Client: The target is a DUF1488 family protein from Burkholderiaceae.

Target sequence: MIMFDGVIVAAEWFDEKRYGEYRGNGMTPQQAQAWVNAVELTEIFQGISLEKAKEFAYFIARLWDEAIKQNFPDEVTRASVVLEADLGEVFVTIGEFSD

Starting nanobody: EVQLLESGGGEVQPGGSLRLSCAASGFSSSLYDMSWYRQAPGKQREWVSVIYPVDATSYAESVKGRFTISRDNAKNTLYLQMSSLRAEDTAVYYCAKGSRGFGASYDYWGQGTLVTVKP

Predicted structure:
């Protein structure tokens, strides 16, 4: 995890070009943070049940929250889980999509 | 299973208009970067337009002011409204889904729809 443009991003898969496109199209740093860090667990683990994907998403969120607390102790940003139940999609990210 | 199905291509005279559609299934298209690309014979595939979450849009310079990307979330369908078409717009048009995997970009592509602008 690193600080970029005043927000926390996942350094291991951070796509700076995608982030720049989000920002250049009117997203705030906080909106761009959530969208650039977002992963969808059923894309990664094909065949996983929705229930297991939820369990993994909350587990990953807890691990990310601990890493944020350790590396950025003054930051209030946390991981979040977003569930799209109609199509069985499970997202985990750093930040919040709606802001 | 992710599927993308383009339609709406055809032959048109210069200055004409076409509307392309991309029916998406297996995912909520509003949650991803969704793009149009095109490939003319003998050329590399080139980016045309993208729509981001929260409906922010961007266009290649060659199509700005002539093409409009949009999305109907209720139908899970992406559109490209093309106007003032030129011969150089002749290409197979593809829609693409942006990836949300760890460190891997897995873009999914449709089969494409042919747009021919007559000389």
């Amino acid at each position: 995890m690193i600080m970029f443009d005043g927000v926390i991003v996942a350094a291991e898969w951070f796509d700076e070009k995608r982030y720049g496109e989000y920002r250049g199209n009117g997203m705030t740093p906080q909106q761009a943070q959530a969208w650039v860090n977002a992963v969808e667990l059923t894309e990664i683990f094909q065949g996983i049940s929705l229930e297991k994907a939820k369990e993994f998403a909350y587990f990953i969120a807890r691990l990310w929250d601990e890493a944020i607390k350790q590396n950025f102790p003054d930051e209030v940003t946390r991981a979040s889980v977003v569930l799209e139940a109609d199509l069985g999609e499970v997202f985990v990210t750093i930040g919040e999509f709606s802001d | 299973e992710v599927q993308l199905l383009e339609s709406g291509g055809g032959e048109v005279q210069p200055g004409g208009s076409l509307r392309l559609s991309c029916a998406a299934s297996g995912f909520s298209s509003s949650l991803y970067d969704m793009s149009w690309y095109r490939q003319a014979p003998g050329k590399q595939r080139e980016w045309v337009s993208v729509i981001y979450p929260v409906d922010a849009t961007s266009y290649a310079e060659s199509v700005k002011g002539r093409f409009t990307i949009s999305r109907d979330n209720a139908k899970n369908t992406l559109y490209l409204q093309m106007s003032s078409l030129r011969a150089e717009d002749t290409a197979v048009y593809y829609c693409a889904k942006g990836s949300r995997g760890f460190g891997a970009s897995y873009d999914y592509w449709g089969q494409g729809t042919l747009v021919t602008v007559k000389p």

Consultant: All the structures and binding outcomes here are computed predictions, not experimental measurements.

Client: What does A104->S do in the binder's CDR3?

Consultant: Predicted binding is about the same. Alanine has no consistent contact with the target, and serine only grazes the target's R18, so the added hydroxyl seems to find little use. The starting design remains the parent, the best so far and the basis for the next mutant.

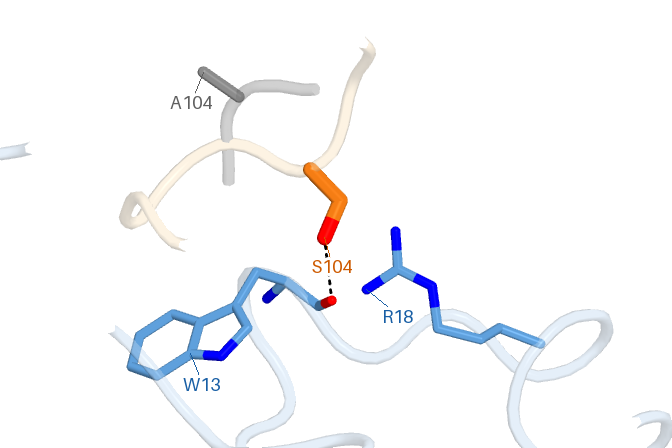
A104->S is shown with the old side chain in gray, the new in orange, and target residues W13 and R18 in blue. These views use one predicted model apiece and draw its polar contacts as dashes; only those that persist from model to model count as bonds in the text.

Client: And G101->P, in the same loop?

Consultant: That mutant ranks far lower. Glycine lightly touches the target's V39, E43 and I44, whereas the mutant has no reliably predicted placement. Proline restricts the backbone and removes its amide hydrogen, which may prevent the loop from taking the shape it needs.

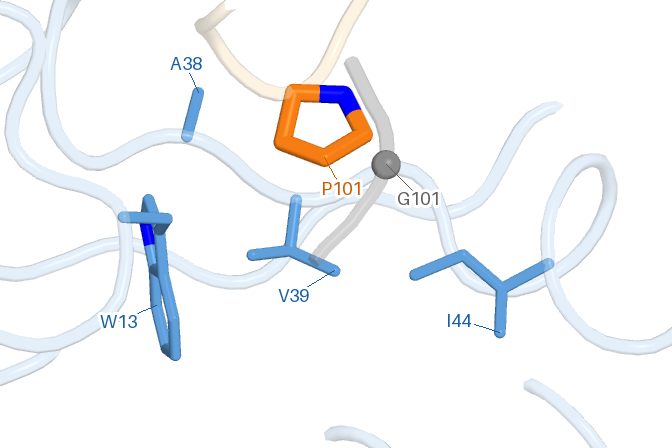
G101->P is shown with target residues W13, A38, V39 and I44.

Client: What about S28->E, Y32->W and D33->G together in CDR1?

Consultant: Predicted binding is far weaker. In the parent, S28 and Y32 hydrogen-bond to the target's E89, while D33 forms a salt bridge with target R18 and a hydrogen bond with target Y22. The changes put these polar pairings at risk, but the mutant's position is uncertain and no single change can be blamed.

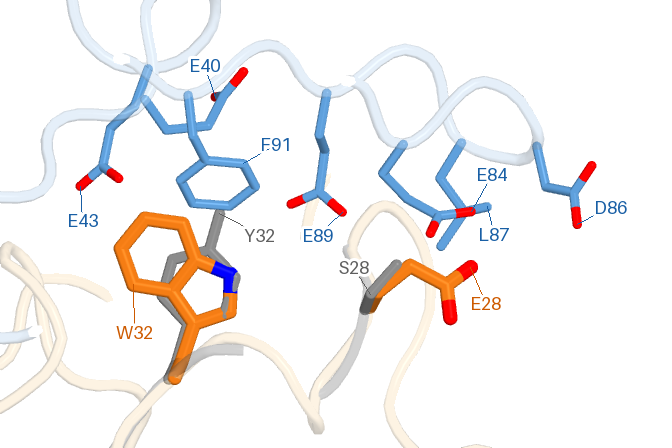
Y32->W and S28->E are overlaid on the parent's pose, with target residues including E84, E89 and F91.

Client: How does A56->V fare in CDR2?

Consultant: It ranks level with the parent, which stays. Both alanine and valine rest against the target's N25, so the extra bulk appears to be tolerated without adding anything.

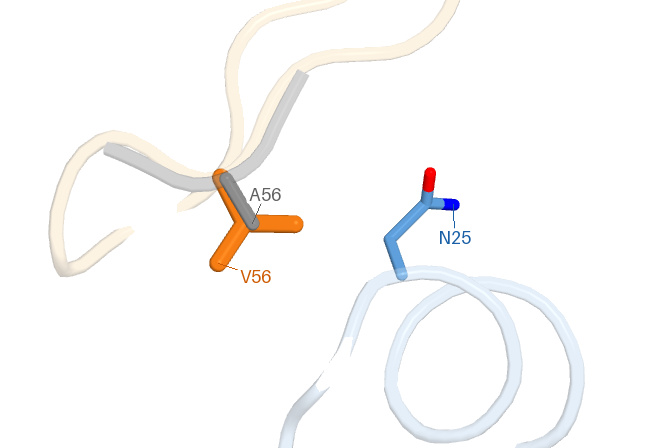
A56->V is shown beside target residue N25.

Client: What happens with S58->E, further along CDR2?

Consultant: Predicted binding is weaker. Serine only brushes the target's N25, while glutamate brings a negative charge close to the target's E21. Repulsion between the acids is the likely cost.

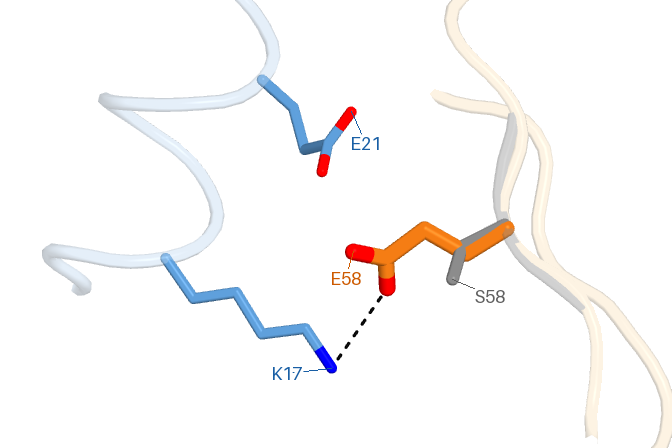
S58->E is shown near target K17 and E21, with the parent overlaid on the mutant's pose.

Client: Suppose L31->V in CDR1 comes with A56->R in CDR2?

Consultant: The pair ranks far lower. The parent's L31 nestles against target W35, E84 and F91, and its A56 meets target N25. Valine may be too short to reach the aromatic rings, or arginine too large for its place, but there is no dependable pose to help decide.

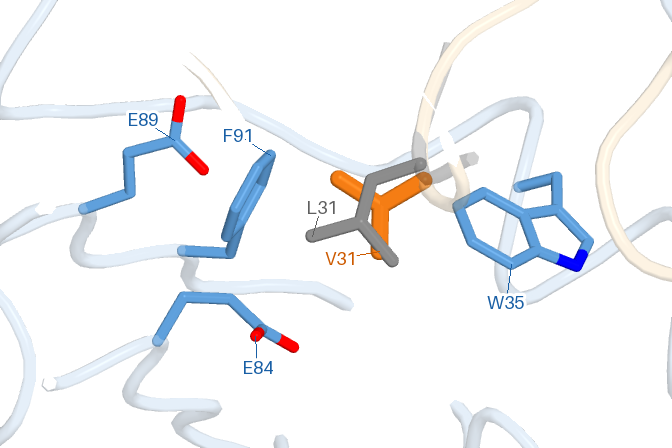
L31->V is shown with target residues W35, E84, E89 and F91.

Client: And V54->D in CDR2, combined with G101->P?

Consultant: Binding is predicted to be far weaker, and the binder's placement is unresolved. Aspartate puts a charge where valine lies against the target's hydrophobic M27. However, G101->P is very damaging alone, so this says little about the aspartate.

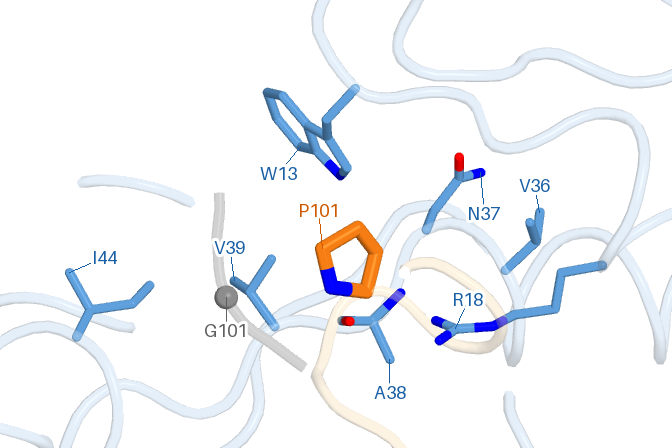
G101->P is overlaid on the parent's pose, with target residues including W13, A38, V39 and I44.

Client: What does V54->L do?

Consultant: It ranks higher and becomes the parent. Like valine, leucine lies against the target's M27. The partner is unchanged, so the gain may come from a longer hydrophobic side chain fitting the methionine more closely.

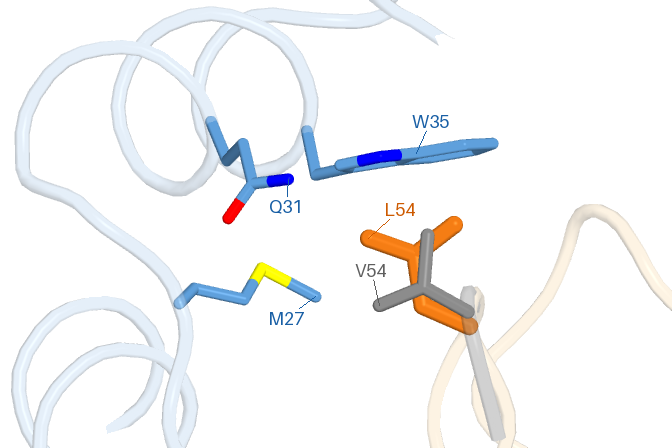
V54->L is shown with target residues M27, Q31 and W35.

Client: Next to it in CDR2, what about Y52->W with P53->R?

Consultant: Predicted binding is far weaker. The parent's Y52 hydrogen-bonds to target E21 and lies along target Y22 and N25, while its P53 sits against target W35. Losing the tyrosine hydroxyl could matter, as could swapping a compact ring for a long, charged chain. No trustworthy pose emerges to clarify this.

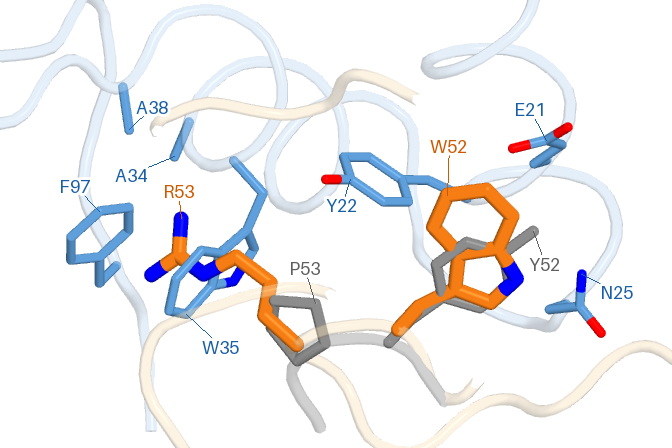
Y52->W and P53->R are overlaid on the parent's pose, with target residues including E21, Y22, N25 and W35.

Client: How does R100->H do in CDR3?

Consultant: The ranking hardly moves, so the parent is kept. Histidine retains arginine's contacts with target W35, A38, V39 and F91. Hydrogen bonds to the backbone of target W35 and E40 go, as do some made by the binder's S99 and G101. Removing a positive charge near the target's R18 may offset those losses.

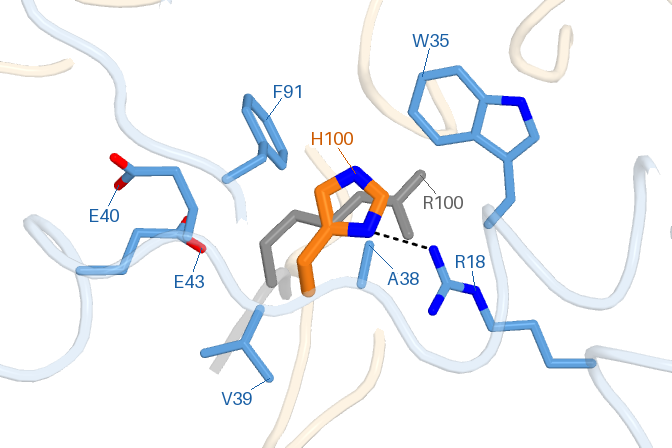
R100->H is shown with target residues including R18, W35, E40 and F91.

Client: What if G98->R, R100->H and A104->S come together in CDR3?

Consultant: Predicted binding is far stronger, and all three pass into the new parent. Where glycine hardly reaches the target's R18, R98 lies against it and forms salt bridges with target D15 and E21, which plausibly outweigh the like charges. S104 now hydrogen-bonds to target D15, and H100 stays against target W35, A38 and F91.

The other two changes each made little difference alone, which points toward G98->R. It is not tested by itself, though, so the gain belongs to the combination.

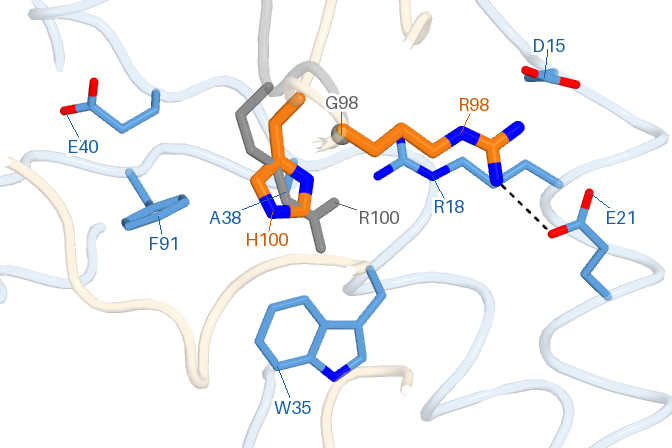
R100->H and G98->R are shown with target residues including D15, R18, E21 and W35.

Client: What comes of D33->M in CDR1 with P53->E in CDR2?

Consultant: This mutant ranks far lower and cannot be placed with confidence. Methionine cannot reproduce D33's salt bridge to target R18, and glutamate puts a charge where proline meets target W35. Either or both could be responsible.

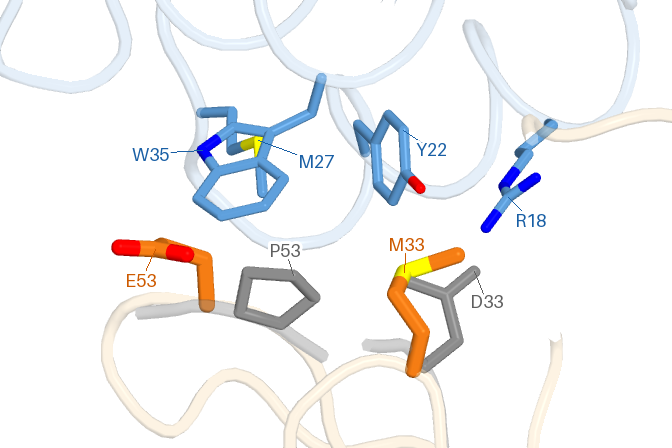
D33->M and P53->E are overlaid on the parent's pose, with target residues R18, Y22, M27 and W35.

Client: And S28->D in CDR1 with R98->P in CDR3?

Consultant: Far weaker binding is predicted. Proline cannot make R98's salt bridges to target D15 and E21, and aspartate brings an acid to where serine bonds with target E89. Both are only possible causes, since the mutant has no reliable pose.

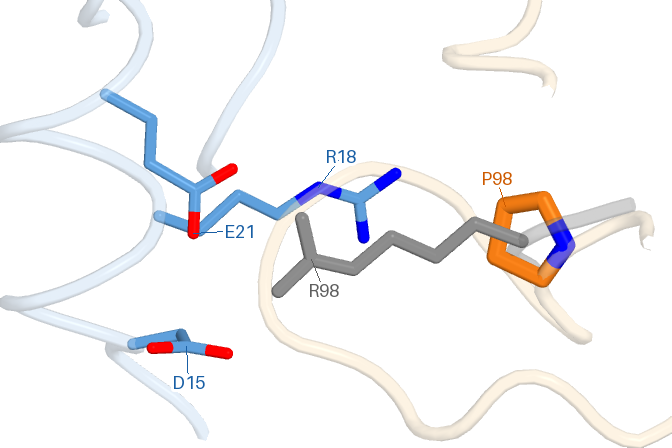
R98->P is overlaid on the parent's pose, with target residues D15, R18 and E21.

Client: What about a change in each loop: S28->R, P53->M and Y108->N?

Consultant: Together they rank far lower. R28 trades serine's side-chain hydrogen bond to target E89 for a salt bridge with target E84. M53 still meets target W35, and N108 loses tyrosine's faint contact with target E43 and Q46. Elsewhere, the binder's L31 leaves target W35 and its R98 loses target D15. The new salt bridge apparently cannot make up for the wider disturbance.

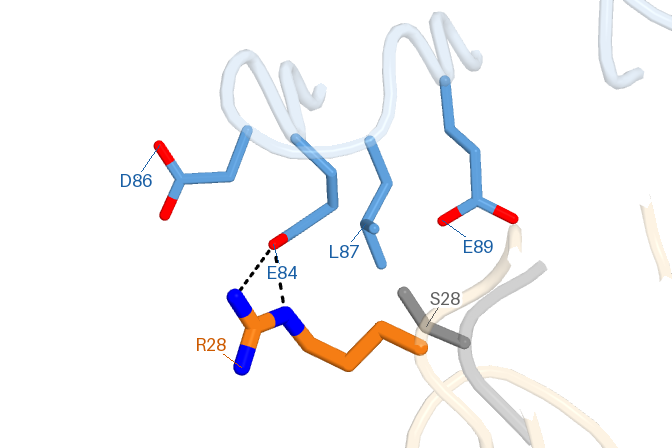
S28->R is shown with target residues E84, D86, L87 and E89.

Client: How about P53->K in CDR2 with K97->Y and G101->Y in CDR3?

Consultant: Predicted binding is far weaker, with no convincing placement. In the parent, P53 touches target W35, K97 pairs with target E43, and G101 makes a backbone hydrogen bond with target A38. The lost charge pair or the added bulk could explain it, but their effects cannot be separated.

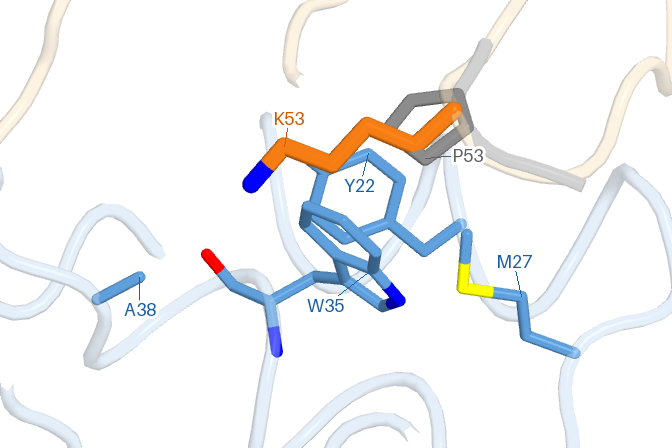
P53->K is overlaid on the parent's pose, with target residues Y22, M27, W35 and A38.

Client: What does H100->E do alone?

Consultant: It ranks far below the parent. Glutamate makes a backbone hydrogen bond with target E40 but gives up histidine's contacts with target W35, A38 and F91, and the binder's CDR2 loses some contact too. Arginine and histidine both cover that aromatic patch, which seems to be what this position requires.

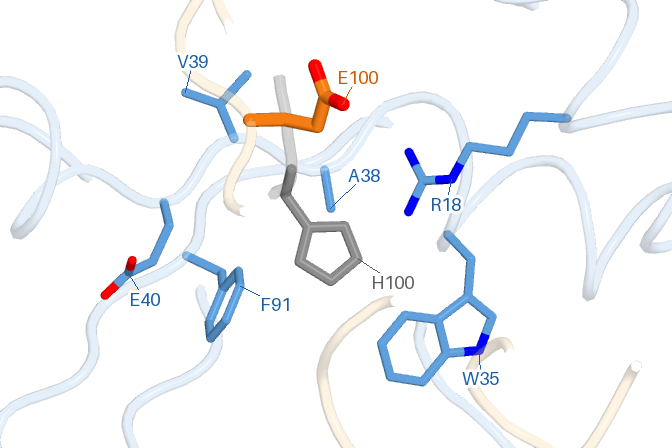
H100->E is shown with target residues including W35, A38, E40 and F91.

Client: Back in CDR1, what about Y32->F?

Consultant: Predicted binding is weaker. The ring still rests on the target's F91, but without the hydroxyl there is no hydrogen bond to the target's E89. That bond appears to be worth keeping.

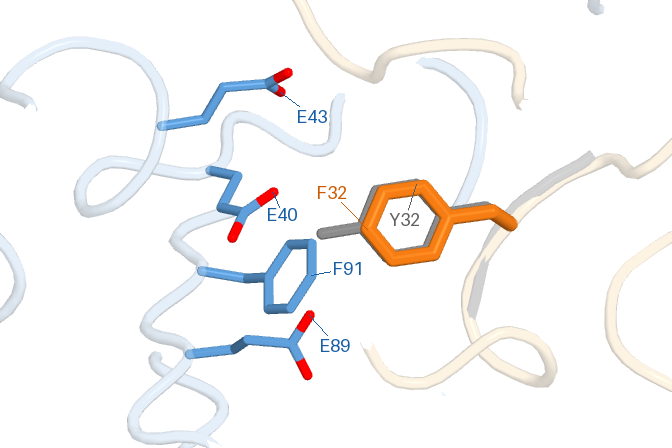
Y32->F is shown with target residues E40, E43, E89 and F91.

Client: And Y32->R?

Consultant: It also ranks lower. Arginine forms salt bridges with target E40 and E89, but the contact with target F91 disappears, as does the bridge from binder R98 to target D15. Tyrosine probably suits this spot because it offers both a ring and a hydrogen bond.

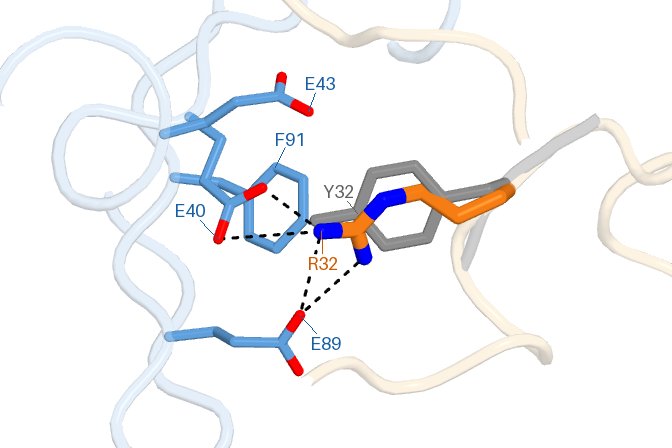
Y32->R is shown with target residues E40, E43, E89 and F91.

Client: What happens with A56->G in CDR2 and H100->R in CDR3?

Consultant: Predicted binding is stronger, making this the parent. The restored R100 lies against target W35 and F91 and hydrogen-bonds to target Y22, E43 and the backbone of W35 and E40. G56 has less contact with target N25 than alanine does, while binder P53 gains target M27 and binder R98 loses target D15. Arginine and histidine ranked alike earlier, so the gain could come from the glycine, from arginine's altered surroundings, or from both.

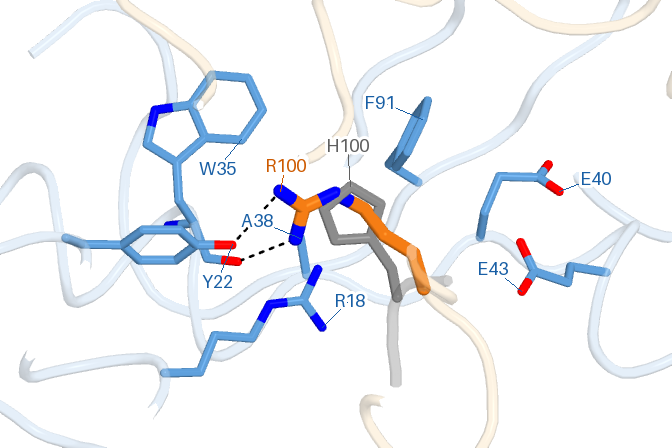
H100->R is shown with target residues including Y22, W35, E40, E43 and F91.

Client: Which design is best overall?

Consultant: That one, which ranks far higher than the start and has a confidently predicted interface. It carries V54->L, A56->G, G98->R and A104->S, with position 100 back to arginine.

Final sequence: EVQLLESGGGEVQPGGSLRLSCAASGFSSSLYDMSWYRQAPGKQREWVSVIYPLDGTSYAESVKGRFTISRDNAKNTLYLQMSSLRAEDTAVYYCAKRSRGFGSSYDYWGQGTLVTVKP

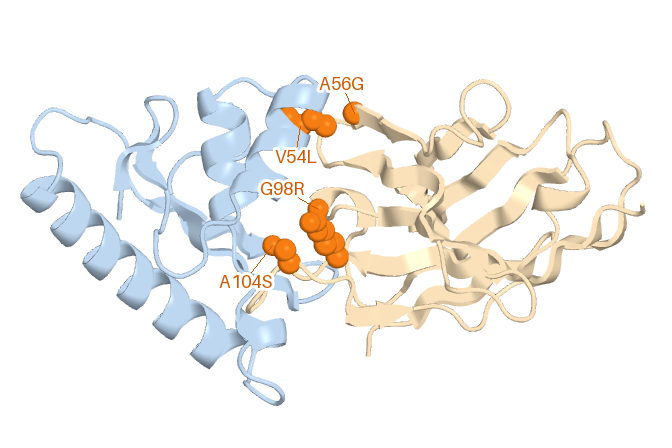
The final complex is shown with the target in pale blue, the binder in pale orange, and side chains that differ from the start as orange spheres.

Client: So what does this target want from a binder?

Consultant: The predictions favor nonpolar contact with the target's M27, W35 and F91, supplied by the binder's L31, P53 and L54, plus an arginine or histidine at 100 that covers the aromatic rings. Binder position 32 does best with tyrosine, which reaches both target F91 and E89.

Around that patch, the favored design matches the target's charges. Binder D33 pairs with target R18, binder K97 with target E43, and binder R98 with target E21. Hydroxyls on the binder's S28, Y52 and S104 bond to the target's E89, E21 and D15, respectively. Most of these roles are inferred from contacts and combined changes.

In the binder, the predictions argue against acids at 58 or 100, proline at 101, and phenylalanine or arginine at 32. Every mutant replacing S28, D33 or P53 also ranks far lower, though always alongside other changes. An extra salt bridge is not enough to raise a design's rank when it comes at the cost of contact with the target's aromatic patch.